# Fitting an antibody to the helices and loops of 4-oxalocrotonate tautomerase

Small hydrophobic side chains give an antibody little to grip, and charged ones are costly to pull out of water without a partner. This site on 4-oxalocrotonate tautomerase from Burkholderiales presented both difficulties, with alanine-rich helices lying beside acidic and basic residues. The structures and binding effects described here all came from computation, not measurement.

Target sequence: MPVIHILHRHTGDGVSSLLQQVCEAVCAVSDIPRDKVWAFWHPIDPALAWRADWNREPGGGPIVRIFCRRSHSAARVQGIAAAVRSTLAAALGCGFSTVFVQVIRVEDEEVFSVG

Starting antibody Fv: VH: EVQLVQSGAEVKKPGASVKVSCKASGYTFIFHFIHWVRQAPGQGLEWIGGIYASANLIIYRRKFQGRVTMTADTSTSTVYMELSSLRSEDTAVYYCARKERVRLDYWGQGTLVTVSS VL: DVQVTQSPSSLSASVGDRVTITCRSSQSLIDPDGVNTLSWYLHKPGKAPQLLIYEGSNRASGVPDRFSGSGSGTDFTLTISSLQPEDFATYYCMQSHEYPYTFGQGTKVEIK

Residues are numbered sequentially along each chain, not by an antibody scheme, and the antibody's are marked heavy or light. Each step edited the current lead, the best design up to that point, and was judged against it.

## CDR-L1 and the target's loop

The first step was light P32T, replacing a proline that rested against target S71 and H72. Following this edit, the antibody was predicted to bind about as tightly as before, so the starting design remained the current lead. Threonine kept the packing and added a hydrogen bond to target R76. That bond may have been worth little more than the bonds to water it replaced.

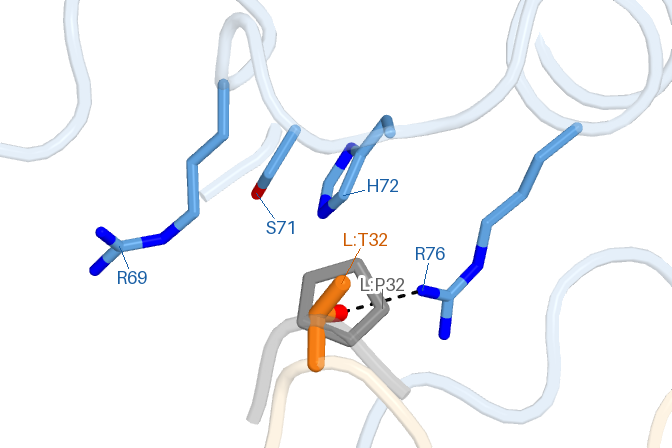
Light P32T near target R69, S71, H72 and R76, with the old side chain in gray, the new one in orange and target residues in blue. These views use one predicted model apiece and draw its polar contacts as dashes; the text counts only contacts that most of the models share.

## CDR-H1 and CDR-H2 along the helices

Heavy Y52L changed a tyrosine that lay against target A25 and A28 and hydrogen-bonded to the backbone of A25. Binding was computed to be weaker, and the tyrosine stayed. Leucine still touched both alanines but had no hydroxyl for the hydrogen bond, and heavy K99 also lost its bond to the backbone of target A28. Covering this helix with hydrocarbon was apparently no substitute for engaging its backbone.

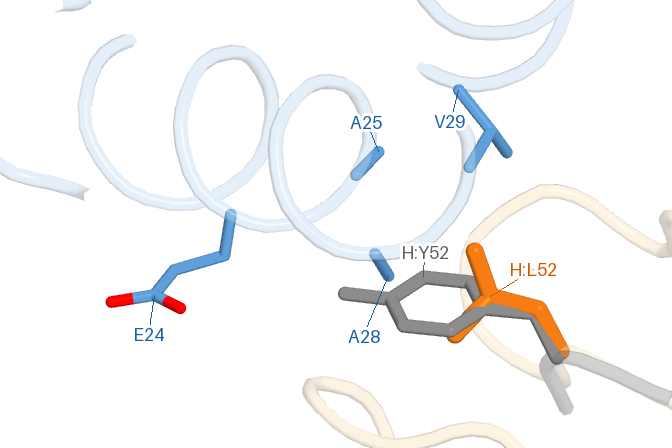
Heavy Y52L beside target E24, A25, A28 and V29.

The next step combined heavy F31Y, heavy L57F and light D33N. Heavy F31 had packed against target E24 and heavy L57 against target A82 and A83, while light D33 only grazed target I32 and P33. The variant was predicted to bind far more loosely than the current lead and was set aside. It could not be placed reliably on the target, leaving no contacts to explain the loss and no way to blame one edit.

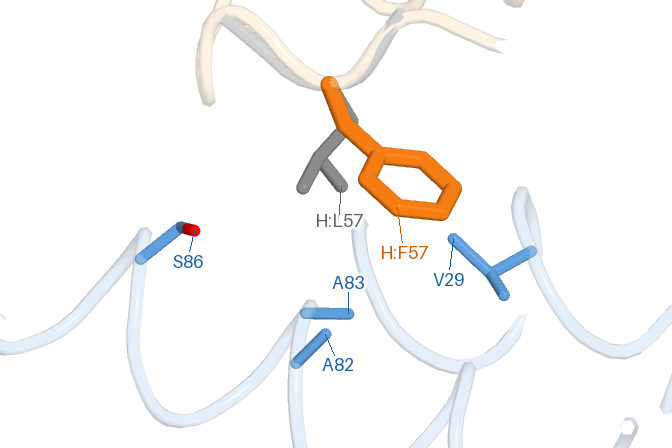
Heavy L57F, with the variant laid onto the earlier design's pose, near target V29, A82, A83 and S86.

Heavy F31T, made alone, swapped the ring that leaned on target E24 for a short, polar side chain. The modelled strength of binding shrank sharply, and phenylalanine was kept. No dependable bound arrangement emerged. A ring can lie along the hydrocarbon stem of a glutamate, and threonine was plausibly too short to do the same.

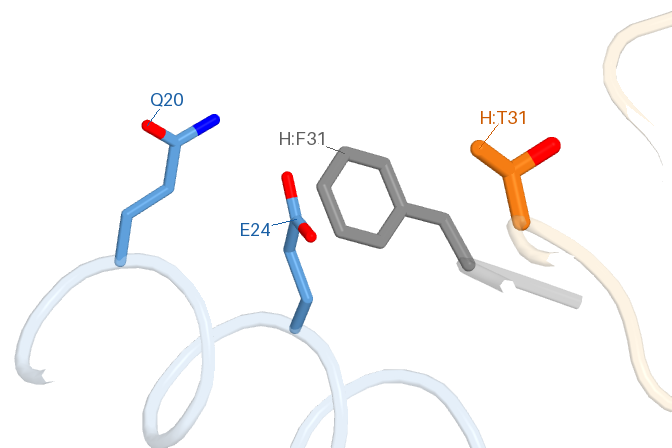
Heavy F31T with target Q20 and E24.

## CDR-H3 and its neighbors around target D31

Heavy R101F replaced an arginine that hydrogen-bonded to the backbone of target D31 and sat against target P33. The variant's affinity was estimated to be lower than that of the current lead, and the edit was dropped. Its position on the target was uncertain. Phenylalanine can stack on a proline, but its side chain cannot donate the hydrogen bond, which may account for the loss.

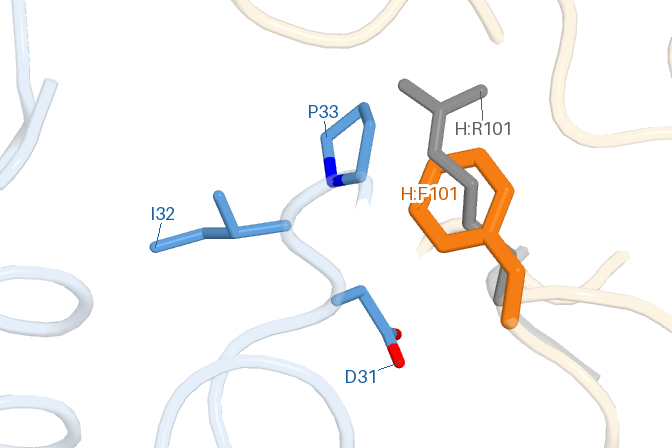
Heavy R101F beside target D31, I32 and P33.

Heavy R101S, heavy V102Y and light H97D came together. Besides that same arginine, they replaced a valine that packed against target D31 and a histidine that just brushed target R76. With these edits, the antibody was expected to bind far less tightly, and the current lead stood. There was no trustworthy model of the complex. Serine might have fallen short of the backbone that arginine reached, but this step could not separate the edits.

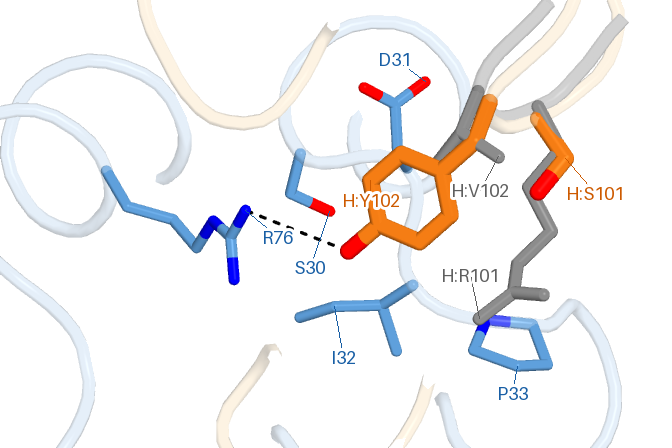
Heavy R101S and V102Y among target S30, D31, I32, P33 and R76.

Another step joined heavy F31L, F33E and K99G. Heavy F31 had touched target E24, and heavy F33 had covered target A28 and V29. Heavy K99 had bonded to the backbone of target A28 and formed a salt bridge with target D31. Computed binding was much weaker, with no reliable placement, and the set was discarded. Removing a positive charge and adding a negative one near an aspartate could well have been unfavorable, though each edit's share was unknown.

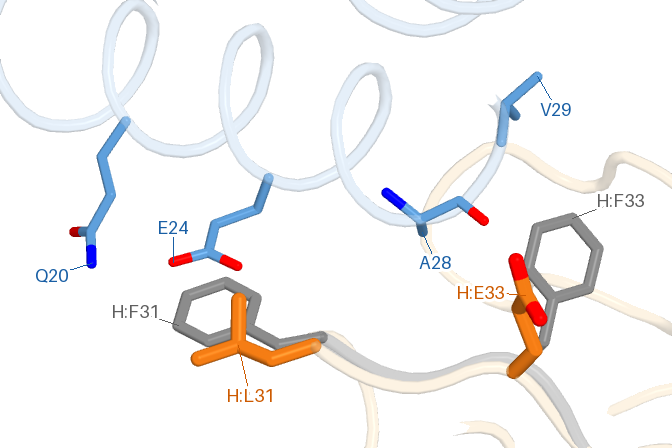
Heavy F31L and F33E, with the variant laid onto the earlier design's pose, near target Q20, E24, A28 and V29.

Heavy V102Y was then made alone, changing only the valine against target D31. The prediction was for far tighter binding, and this variant became the current lead. Tyrosine kept the packing, hydrogen-bonded to target D31 through its own backbone, and made a hydrogen bond to target R76. Heavy K99 lost its bond to the backbone of target A28.

A long aromatic side chain with a polar tip seemed well suited to spanning the target's loop and the nearby helix. The same edit had been part of an unfavorable trio, which suggests that its companions, or the combination, caused that loss.

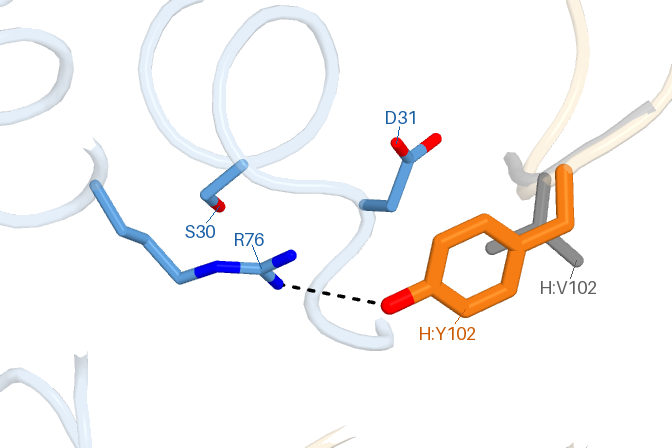
Heavy V102Y with target S30, D31 and R76.

With heavy Y102 in place, heavy R101Y changed the arginine that bonded to the backbone of target D31 and now packed against both D31 and P33. The predicted strength of binding fell steeply, and arginine was retained. The variant had no well-defined bound position. Tyrosine can donate a hydrogen bond, so a donor alone seemed insufficient. Taken with the phenylalanine and serine variants, this pointed to arginine's charge or flexible reach.

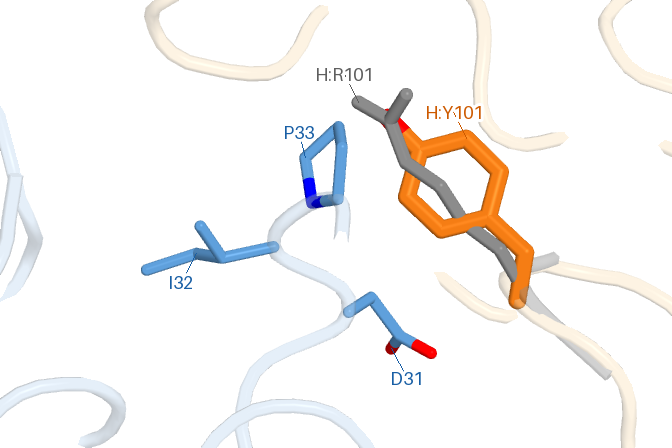
Heavy R101Y beside target D31, I32 and P33.

## CDR-H1 and the base of CDR-H3

Heavy F31T was tried again in the current lead, where the ring lay against target Q20 as well as E24. Affinity was estimated to be lower, and the edit was not kept. Threonine made no lasting contact with the target. The bond from heavy Y52 to the backbone of target A25 disappeared, as did the salt bridge between heavy E100 and target R34. Heavy A55 shifted from target S86 to T87, and heavy L57 picked up target V29 and A82. Such scattered changes suggested that the ring helped seat the whole heavy chain.

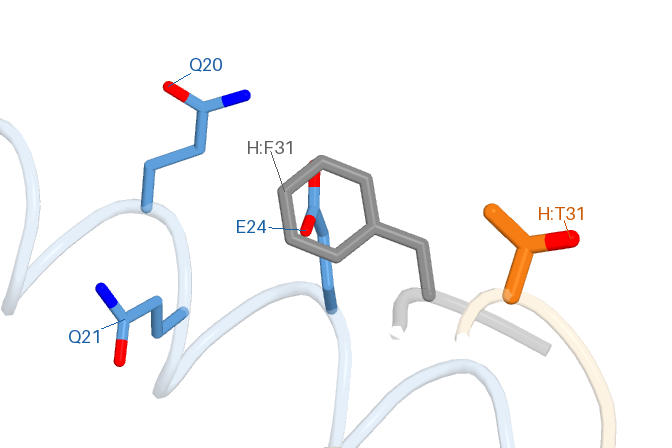
Heavy F31T near target Q20, Q21 and E24.

Heavy K99I put a branched hydrocarbon in place of the lysine that formed a salt bridge with target D31. After this edit, the antibody was predicted to bind much less tightly, so lysine stayed. The complex could not be modelled with confidence. The likely cost was covering the aspartate without a countercharge, a reading that also fit the earlier variant containing heavy K99G.

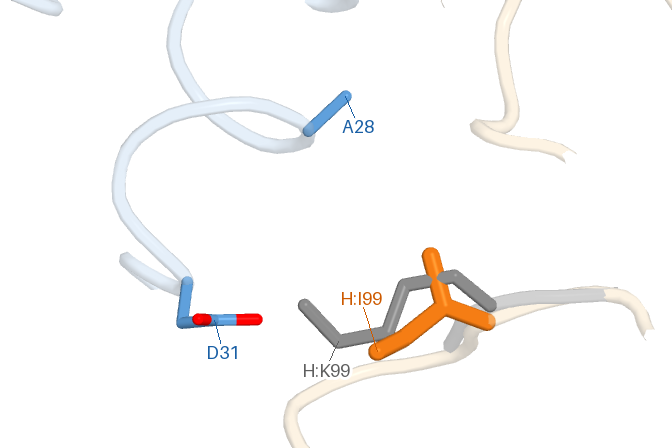
Heavy K99I, with the variant laid onto the earlier design's pose, beside target A28 and D31.

Heavy F31N offered a small amide where the ring met target Q20 and E24. The computation gave far weaker binding, and the current lead was unchanged. Asparagine only skimmed target E24 and A28. Light H97 gained a backbone hydrogen bond to target R76, but heavy E100 again lost its salt bridge with target R34. As with threonine, a small polar residue seemed unable to replace the ring's broad surface.

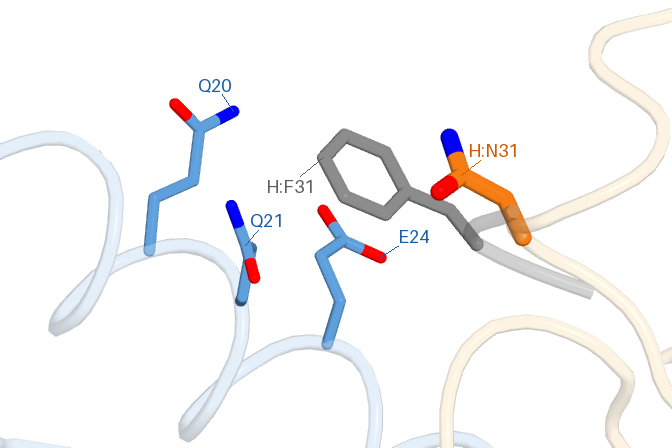
Heavy F31N near target Q20, Q21 and E24.

## CDR-L1 and target R76

Light P32D returned to the proline resting on target S71 and H72. This variant was predicted to bind more tightly and became the current lead. Aspartate preserved the packing, hydrogen-bonded to the backbone of target S73 and formed a salt bridge with target R76. Its neighbors, light D31 and light D33, also gained salt bridges to that arginine, and light D33 bonded to target H72. Neutral threonine had reached the same arginine without a clear benefit, so charge probably mattered, although that comparison was made before heavy V102Y.

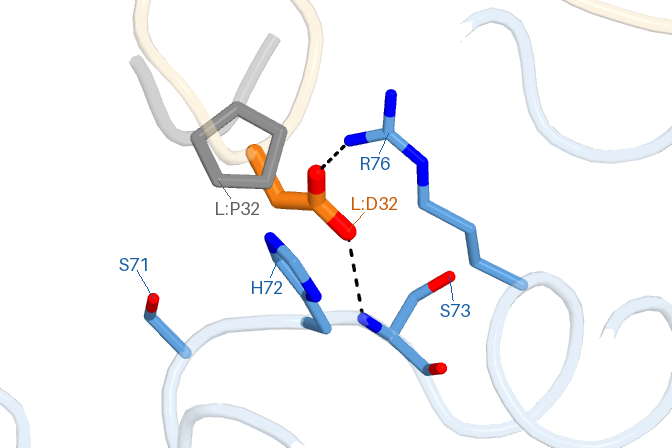
Light P32D with target S71, H72, S73 and R76.

## The heavy chain's rim

Heavy H32Y, S54L and A55I were made in one step. The histidine had scarcely reached target R34, the serine had grazed target A90, and the alanine had packed against target S86. The modelled strength of binding grew, and all three edits were carried forward.

Heavy Y32 lay against target R34 and hydrogen-bonded to it, heavy L54 met target Q21, and heavy I55 covered target S86 and T87. Heavy Y52 gained a bond to the backbone of target E24, while heavy F33 let go of target V29 and heavy L57 of target A83 and S86. Larger side chains plausibly filled space at the edge of the interface, but none was tested alone.

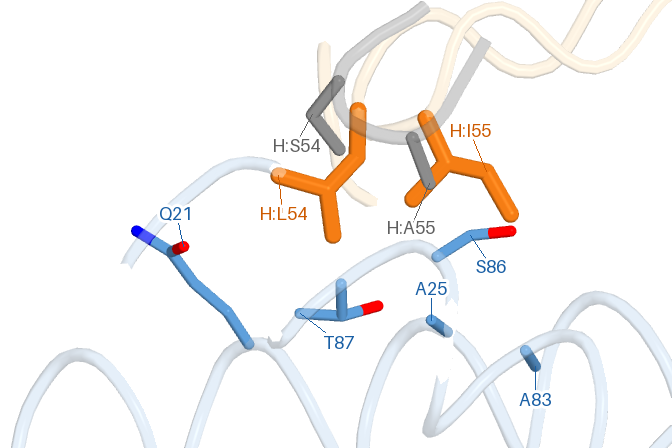
Heavy A55I and S54L among target Q21, A25, A83, S86 and T87.

## The whole interface

The best design overall carried heavy H32Y, S54L, A55I and V102Y with light P32D. It was predicted to bind far more tightly than the starting design, and its interface was modelled with confidence.

Final sequence: VH: EVQLVQSGAEVKKPGASVKVSCKASGYTFIFYFIHWVRQAPGQGLEWIGGIYALINLIIYRRKFQGRVTMTADTSTSTVYMELSSLRSEDTAVYYCARKERYRLDYWGQGTLVTVSS VL: DVQVTQSPSSLSASVGDRVTITCRSSQSLIDDDGVNTLSWYLHKPGKAPQLLIYEGSNRASGVPDRFSGSGSGTDFTLTISSLQPEDFATYYCMQSHEYPYTFGQGTKVEIK

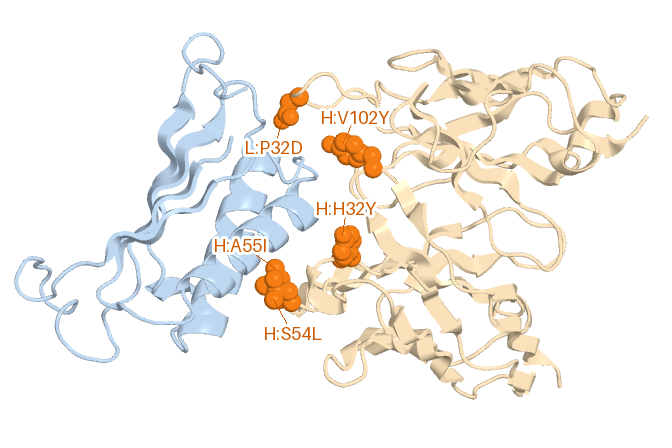
The whole final complex, with the target in pale blue, the antibody in pale orange and side chains that differ from the start as orange spheres.

Along the target's helices, the predictions favored aromatic side chains: phenylalanine at heavy 31 against target Q20, Q21 and E24, and tyrosine at heavy 52, covering target A25 and A28 while bonding to the backbone. Tyrosine, leucine and isoleucine at heavy 32, 54 and 55 were favored as a group.

Around target D31, they favored lysine at heavy 99 for the charge, arginine at heavy 101 for the backbone, and tyrosine at heavy 102, whose packing persisted in the final model although its hydrogen bonds did not. The target's arginines were met by acids, with heavy E100 at target R34 and aspartates at light 31 to 33 around target R76.

The changes to avoid, on these predictions, were small polar residues at heavy 31, leucine at heavy 52, loss of the positive charge at heavy 99, and aromatic rings at heavy 101. Added bulk was favored where it extended the contact surface and left the target's charges paired.